Nanobody design against a Chitinophaga lipocalin-like protein

A phenylalanine on one of the target's strands offers its ring to a binder, amid other nonpolar side chains, scattered charges and a loop rich in threonine. The target is a lipocalin-like domain-containing protein from Chitinophaga, possibly just one domain of it, and the binder is a 114-residue nanobody. All structures and binding effects described here are calculated, and none is measured.

Target sequence: MKKILVLSLLAFTACKKDNATVQQLDYKGKWNISRTISKEYTLNNGDTIFTKNDTSTFEHGAAYIDFQLNNKGGGDVLLYRNGGIDSMSYEAMTHAFFHLDSTLCEITSLADSSFNFNTLIFDNTTVPDKIQVTQDFFILSR

Starting nanobody: QVQLVESGGGLVQAGGSLRLSCAASGSISSFPAIGWYRQAPGKQRELVAAIILQRIIVYADSVKGRFTLSRDNAKNTVYLQMNSLKPEDTAVYYCNVTQKGRYWGQGTQVTVSS

Backbone model:
């Protein structure tokens, strides 16, 4: 199946897609944000202690994110929520990871009409080898 | 702020080997992503290899089987062993980490002559 949609489109970078990922076309475009989950926790040699785990839900049309990916592994991502617009730069990294500005993102689920990813920010603590993590999950549909 | 110091670049004949090192000022076990990018003249910077979340190692297709990324947590250093080098591998190689921000080393030149 699969049109080699990106088949040949080009010779030297043609969809060899060696670095792009999970067919950027699969999550390109506008997605409704159904909910976000904000977590804060620490990691210490296998031990995990949560200090924040908050969920926000959104009515249809109240929040959305638009992946305007049309460059070679780049693009802009627009986040519309709470009456405001945030614009971020996208940079592809691997099939399951990308960056929004300086933040590492991990794709955890991707299908025709659903797309879940999260942001990961690691920060040192005053205790050696104990890492503070801030992780925001985006549960998307269209 | 993370400081990164690269070393190991140089001139080498095709088929040869080089080992790049990147020493970090902080514990590399605390970085969600650390690895190597390269940029050849006139080209966009591209990912060469990275360790993600301390366990996932990825390579660009063009270097798989020839390059090996490894780390020494005690020395806070990541290494890129480059074997079977080709003229196409000629580039400035940059160490990169992701933490609260993205941090880059100064770059080290690798030149592979035919």
């Amino acid at each position: 199946m699969k049109k080699i949609l990106v088949l040949s489109l080009l010779a030297f970078t043609a969809c060899k897609k060696d670095n792009a990922t999970v067919q950027q076309l699969d999550y390109k475009g506008k997605w409704n944000i159904s909910r976000t989950i904000s977590k804060e926790y620490t990691l210490n040699n296998g031990d995990t202690i949560f200090t924040k785990n908050d969920t926000s839900t959104f009515e249809h049309g109240a929040a959305y994110i638009d992946f305007q990916l049309n460059n070679k592994g780049g693009g802009d991502v627009l986040l519309y929520r709470n009456g405001g617009i945030d614009s971020m730069s996208y940079e592809a990294m691997t099939h399951a990871f990308f960056h929004l500005d300086s933040t590492l993102c991990e794709i955890t689920s991707l299908a025709d009409s659903s797309f879940n990813f999260n942001t990961l920010i690691f920060d040192n603590t005053t205790v050696p080898d104990k890492i503070q993590v801030t992780q925001d999950f985006f549960i998307l549909s269209r | 702020q993370v400081q990164l110091v690269e070393s190991g670049g140089g001139l080498v004949q095709a088929g040869g080997s080089l080992r790049l090192s990147c020493a970090a000022s902080g514990s590399i076990s605390s970085f969600p992503a650390i690895g190597w990018y390269r940029q050849a003249p006139g080209k966009q910077r591209e990912l060469v290899a990275a360790i993600i979340l301390q366990r996932i190692i990825v390579y660009a297709d063009s270097v798989k089987g020839r390059f090996t990324l490894s780390r020494d947590n005690a020395k806070n250093t990541v290494y890129l062993q480059m074997n079977s080098l080709k003229p196409e591998d000629t580039a400035v190689y940059y160490c990169n980490v992701t933490q609260k921000g993205r941090y880059w080393g100064q770059g080290t030149q690798v030149t592979v002559s035919s």

Residues are numbered sequentially along each chain, without an antibody numbering scheme. That phenylalanine is target F97. Substitutions always belong to the binder, and most fall in its three binding loops, CDR1 to CDR3. Each candidate is made from the best design so far, called the parent, and compared with it.

1. What does I52V/R102F do, with one substitution in CDR2 and one in CDR3? Prediction: The candidate ranks far worse. In the parent, binder I52 rests on target M93 and F97, while binder R102 forms a salt bridge with target E91 and lies against target H99 and S102. Valine shortens the nonpolar contact and phenylalanine cannot pair with a charge. Either loss may matter, but no reliable pose emerges to tell them apart.

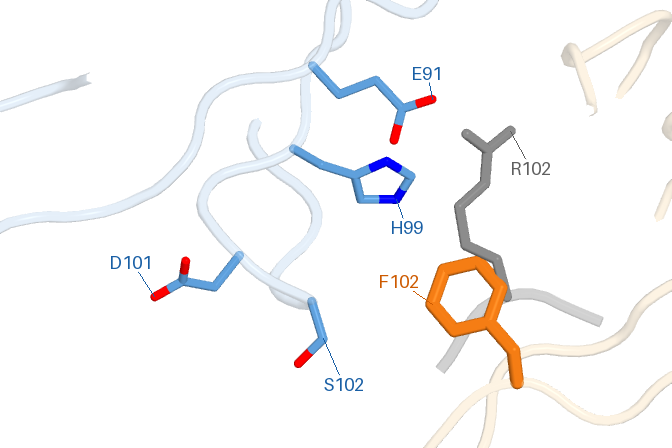
R102F near target E91, H99 and S102, with the old side chain gray, the new one orange and target residues blue. Each close-up shows one of several predicted models, with close polar atoms joined by dashes; the discussion ignores those that don't recur across predictions.

2. How does S29H/G101M, in CDR1 and CDR3, fare? Prediction: The calculation strongly disfavors it. Binder S29 only grazes target D129 and I131, as binder G101 does target S102. Both replacements are larger, so crowding or the loss of glycine's flexibility may be responsible, though the candidate's placement is too uncertain to show this.

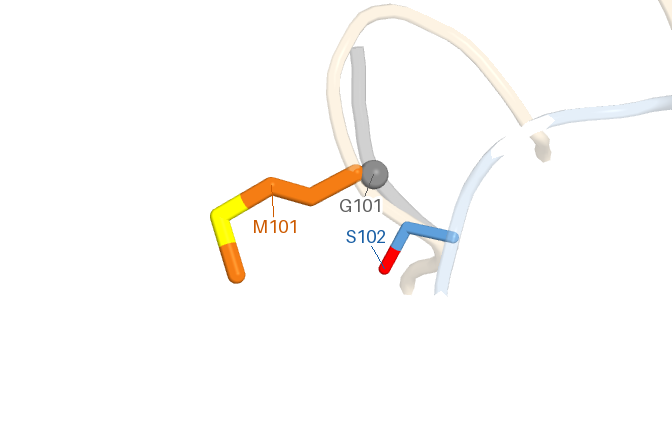
G101M beside target S102.

3. What follows from S30T/I56S, in CDR1 and CDR2? Prediction: Binding is predicted to be weaker. Threonine keeps binder S30's hydrogen bond to target N124 and its contact with I131, and adds packing on N124. Binder Q99 also gains a hydrogen bond to that asparagine. Serine at 56, however, gives up isoleucine's contact with target F97, which makes lost nonpolar packing the likelier cost.

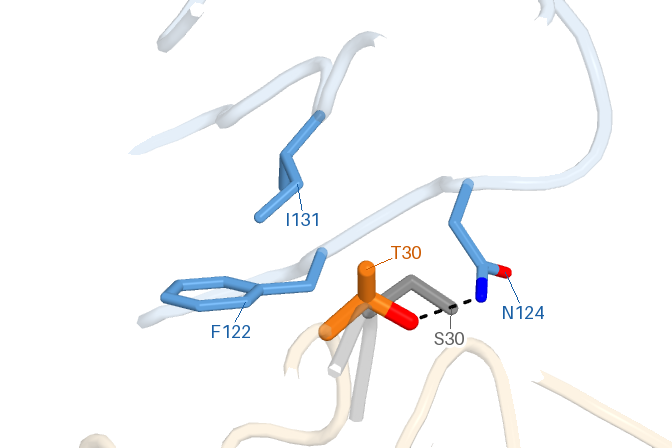
S30T with target F122, N124 and I131.

4. What happens when I56R/T98R puts arginines in CDR2 and CDR3? Prediction: The pair is predicted to destabilize the complex severely. Binder I56 covers target F97 in the parent, and binder T98 hydrogen-bonds to target H99. Long, charged side chains plausibly fit poorly in place of these compact ones, but the calculation finds no dependable binding arrangement to inspect.

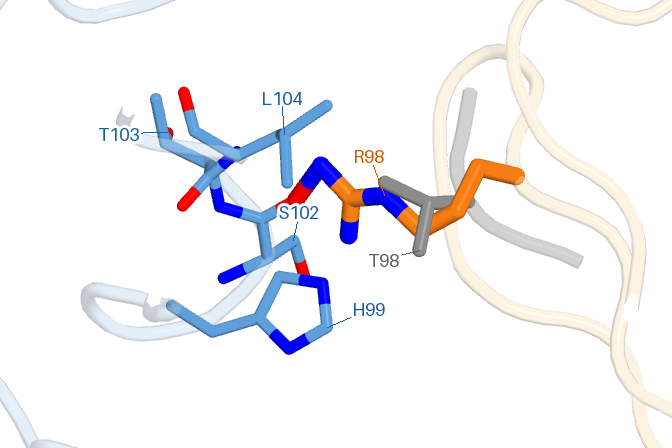
T98R among target H99, S102 and L104.

5. How does L53R/R102S, in CDR2 and CDR3, compare with the parent? Prediction: It ranks much worse. Binder L53 sits on target F97 and L120, a nonpolar surface where a charge would be costly to bury. Serine at 102 cannot reproduce the salt bridge to target E91. The pose becomes uncertain, and neither substitution can be singled out.

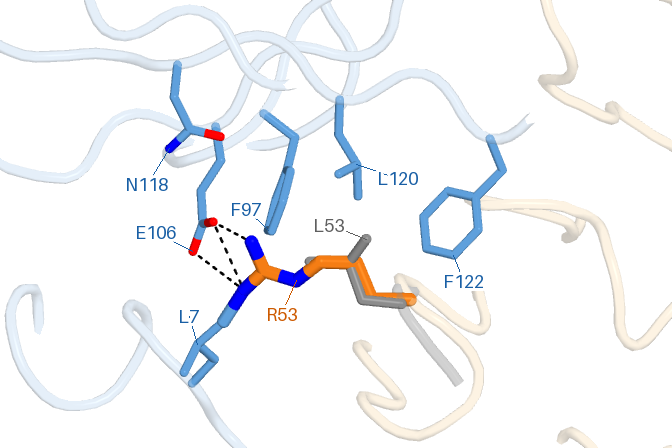
L53R near target F97, E106, L120 and F122.

6. What is the effect of L53T/G101L, in the same two loops? Prediction: Computed binding diminishes sharply. Threonine is shorter and more polar than leucine, so it probably covers target F97 and L120 less well. Leucine at binder 101 adds bulk where glycine just brushes target S102. With no trustworthy pose, both explanations remain inferences.

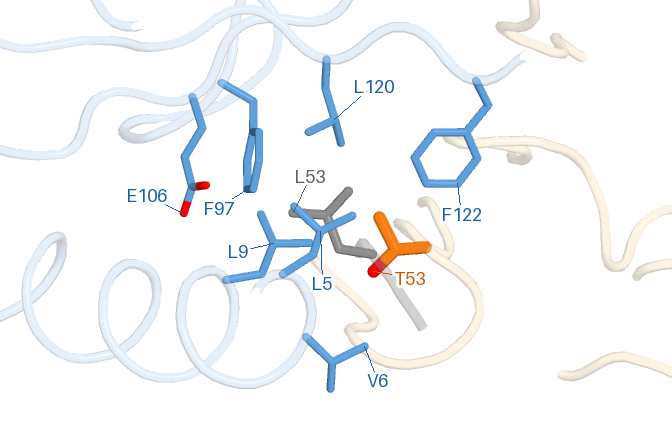
L53T near target F97, L120 and F122.

7. Where does P32F/I52G, in CDR1 and CDR2, stand? Prediction: It is heavily disfavored by the calculation. Binder P32 lies against target F122, where a phenylalanine would need much more room. Glycine at 52 removes the side chain that meets target M93 and F97. Crowding at one spot and a gap at the other could each explain why no convincing complex forms in the model.

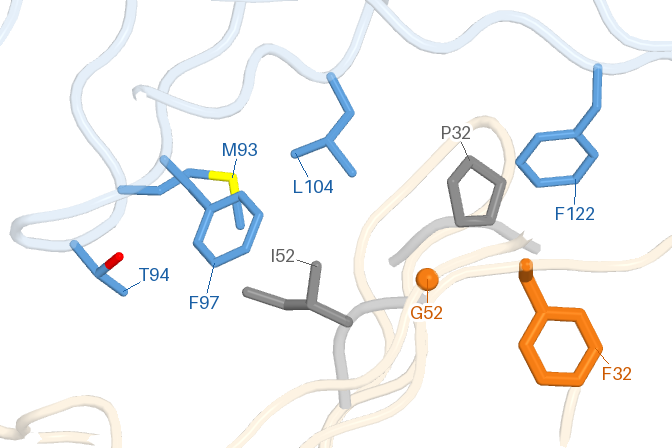
P32F and I52G with target M93, F97, L104 and F122.

8. What comes of P32W/I56R, also in CDR1 and CDR2? Prediction: Much weaker binding is expected. Tryptophan puts a still larger ring where proline meets target F122, and arginine replaces the isoleucine on target F97. Again the binder has no reliable placement. Space at 32 may be limited, although I56R also appears in candidate 4 and could account for the drop.

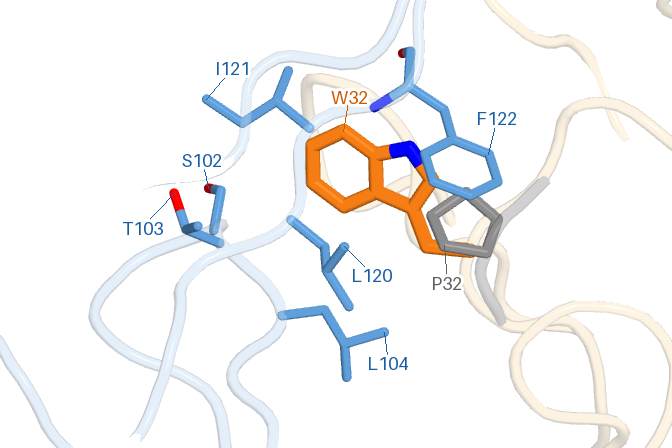
P32W in an overlay of candidate and parent, near target L104, L120 and F122.

9. What does L53R/K100V, in CDR2 and CDR3, bring? Prediction: The ranking is far worse. Binder K100 packs against target D123 and forms a salt bridge with it, which valine cannot do. Arginine again replaces the leucine on target F97 and L120. A charge thus leaves an acidic partner while another arrives at a nonpolar patch, a plausible reason for the lack of a credible pose.

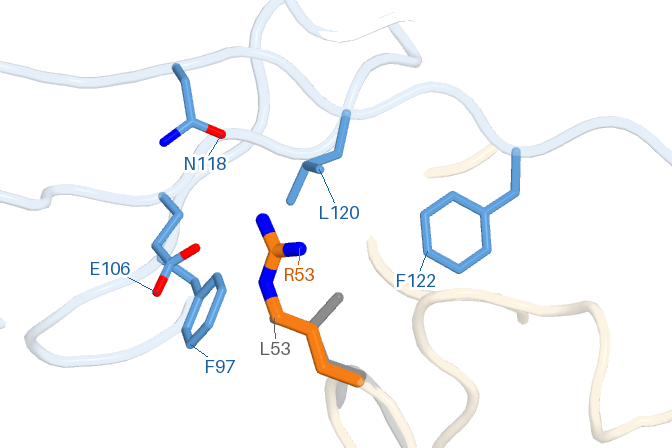
L53R in an overlay of candidate and parent, near target F97, E106 and L120.

10. How does S27Y/V58T, in CDR1 and CDR2, perform? Prediction: The candidate is predicted to bind more tightly. Binder S27 has no lasting contact with the target, whereas tyrosine reaches target P128, and aromatic rings pack well against proline. Threonine at 58 is close to valine in shape and keeps the contact with target T94. The new tyrosine contact is a plausible source of the gain, though it is not tested alone. Both substitutions carry forward into the new parent.

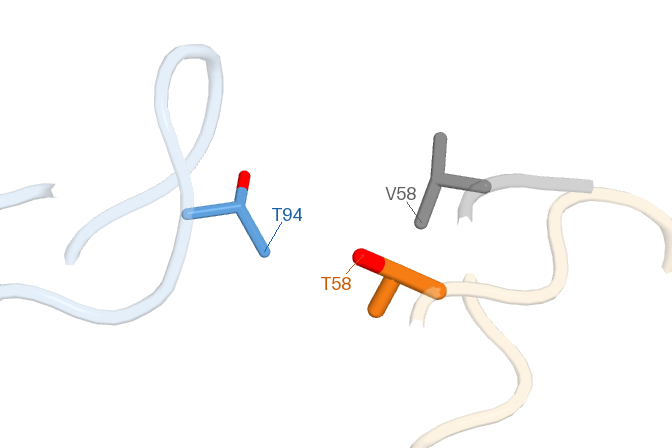
V58T beside target T94.

11. What changes with F31I/A50I, in CDR1 and CDR2? Prediction: The pair is predicted to diminish binding. Binder position 31 only skims target N124 before and after, and isoleucine at 50 loses alanine's faint contact with target M93. The pose shifts: binder S30 gains a backbone hydrogen bond to target N124, and binder P32 reaches N124 and I131. Meanwhile binder Y27, Q44 and I52 leave target P128, K72 and M93, respectively. Positions 31 and 50 may therefore help seat the loops despite their scant contact.

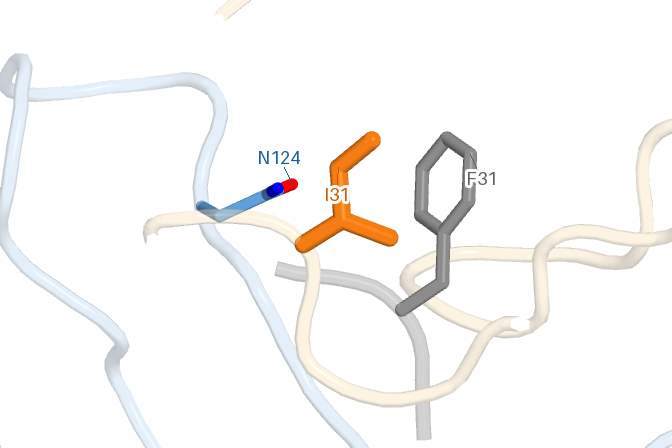
F31I beside target N124.

12. What results from P32A/Q99S, in CDR1 and CDR3? Prediction: A large boost in binding is predicted. Alanine keeps proline's contact with target F122. At binder 99, glutamine's hydrogen bond to target N124 gives way to one from serine to the backbone of F122. Binder Y27 also gains packing on target T126 and V127 and a hydrogen bond to the T126 backbone. The smaller side chains may let the loops settle closer, but the credit cannot be divided. This candidate becomes the parent.

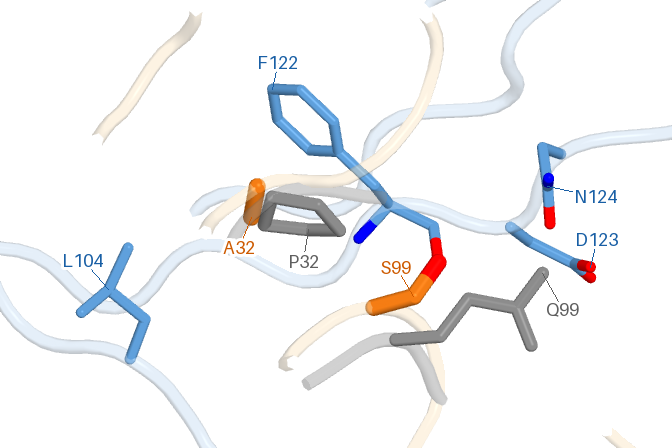
Q99S and P32A with target L104, F122, D123 and N124.

13. How does R55V/K100V, in CDR2 and CDR3, rank? Prediction: It ranks far worse than the parent. Binder R55 has no persistent target contact. Binder K100, by contrast, now packs on target I121 and D123, forms the D123 salt bridge and shares a backbone-to-backbone hydrogen bond with target F122. As with K100V in candidate 9, no pose can be trusted. That points toward the lysine, although an indirect role for R55 remains possible.

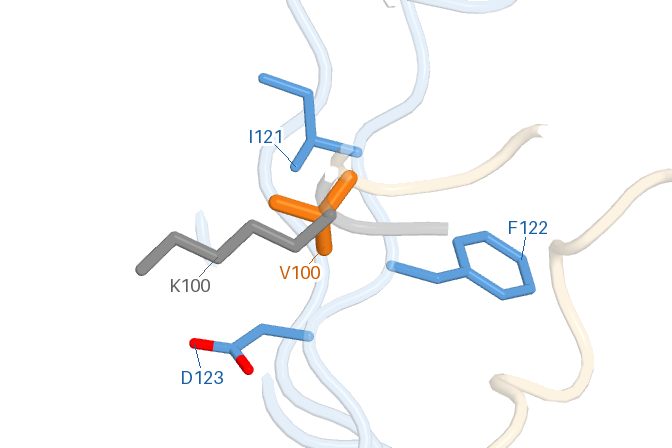
K100V in an overlay of candidate and parent, with target I121, F122 and D123.

14. What does I56L/S99Q, in CDR2 and CDR3, yield? Prediction: The calculation disfavors it. Leucine keeps the contact with target F97. The restored glutamine packs on target F122 and bonds to N124, but serine's hydrogen bond to the F122 backbone is gone. Binder Y27 also loses its contacts with target T126 and V127. This reverses much of what candidate 12 gains and suggests that serine matters, though I56L may contribute.

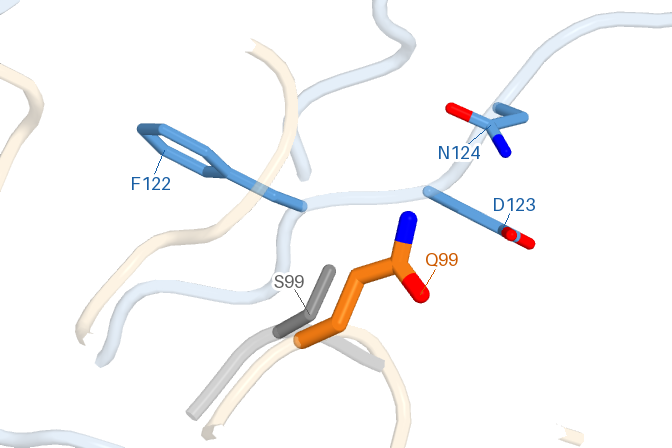
S99Q with target F122, D123 and N124.

15. What does T98K, in CDR3, do on its own? Prediction: It is predicted to destabilize the complex greatly. Binder T98 hydrogen-bonds to target H99 and packs on L104. With lysine, the nanobody adopts a different pose, and this position instead makes a backbone hydrogen bond to target S102. The effect belongs to this substitution alone. Together with T98R in candidate 4, it suggests that the spot cannot accommodate a long, positive side chain.

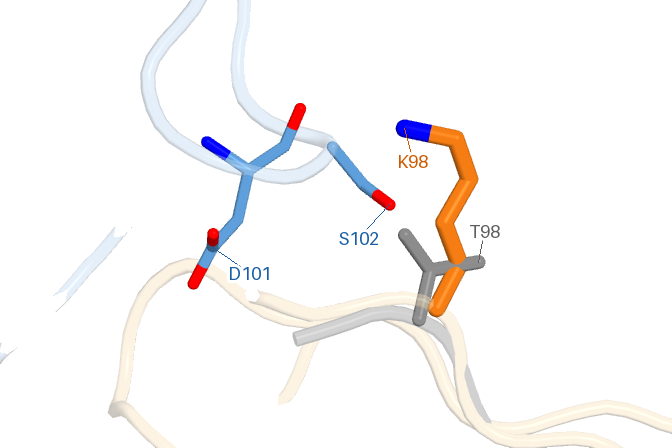
T98K in an overlay of parent and candidate, near target D101 and S102.

16. How does T58Y/S99D, in CDR2 and CDR3, turn out? Prediction: The candidate is predicted to bind more weakly. Tyrosine packs on target T94 as threonine does. Aspartate touches target F122 but lacks serine's hydrogen bond to its backbone, and binder T98 loses contact with target L104. Serine's hydroxyl can donate a hydrogen bond and a charged aspartate cannot, which may explain the decline, although the tyrosine's share is unknown.

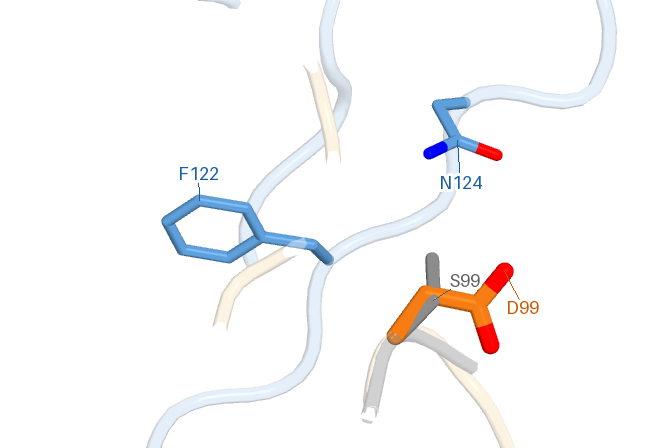
S99D with target F122 and N124.

17. What is the effect of S30Q alone, in CDR1? Prediction: It is predicted to stabilize the complex. In the parent, binder S30 packs on target N124 and I131. Glutamine keeps those contacts, extends to target T125 and P128, and hydrogen-bonds to the T125 side chain and the backbones of T125, V127 and K130. Binder S29 gains a bond to the target P128 backbone, while binder Y27 loses its T126 hydrogen bond and V127 contact. The amide, both donor and acceptor, apparently reaches loop groups that serine and threonine are too short to meet. The substitution is kept.

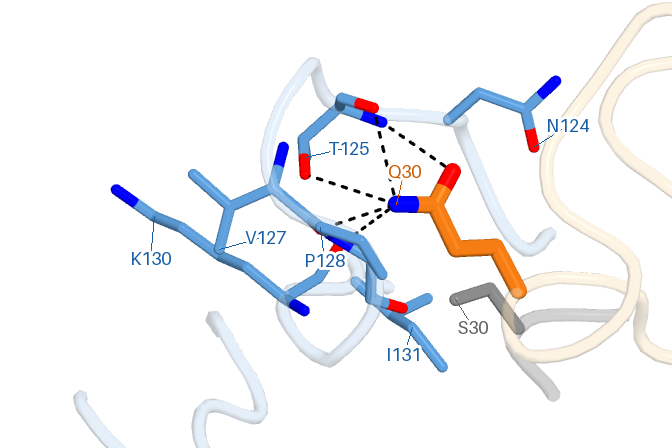
S30Q among target N124, T125, V127, P128, K130 and I131.

Candidate 17 is the best design overall. It carries S27Y/S30Q/P32A/V58T/Q99S, ranks far better than the start and has a confidently predicted interface.

Final nanobody: QVQLVESGGGLVQAGGSLRLSCAASGYISQFAAIGWYRQAPGKQRELVAAIILQRIITYADSVKGRFTLSRDNAKNTVYLQMNSLKPEDTAVYYCNVTSKGRYWGQGTQVTVSS

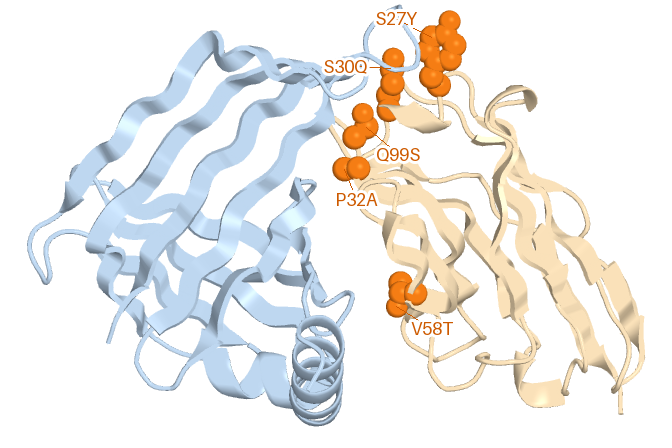
The final complex, with the target pale blue, the binder pale orange and side chains that differ from the start as orange spheres.

What does this target want from a binder? The predictions favor nonpolar side chains over its strands: binder I52, L53 and I56 gather on target F97, with I52 also meeting M93 and L53 reaching L104, L120 and F122. They favor compact residues nearby, namely alanine at binder 32 against target F122, serine at 99 for that residue's backbone, and threonine at 98 for target H99 and L104.

Positive charges are favored where they have partners, binder K100 with target D123 and binder R102 with target E91. Along the target loop from N124 to P128, the calculations prefer glutamine at binder 30 for hydrogen bonding and an aromatic ring at 27 for packing. Binder T58 rests on target T94. Framework residues Q44, R45 and L47 meet target K72, E91 and M93, respectively, but no substitution tests them.

The predictions argue against lysine or arginine at binder 98, charged or smaller residues at 52, 53 and 56, bulk at 32 and 101, and removal of either CDR3 salt bridge. Only T98K and S30Q are tested singly, so the other preferences are inferred from paired substitutions.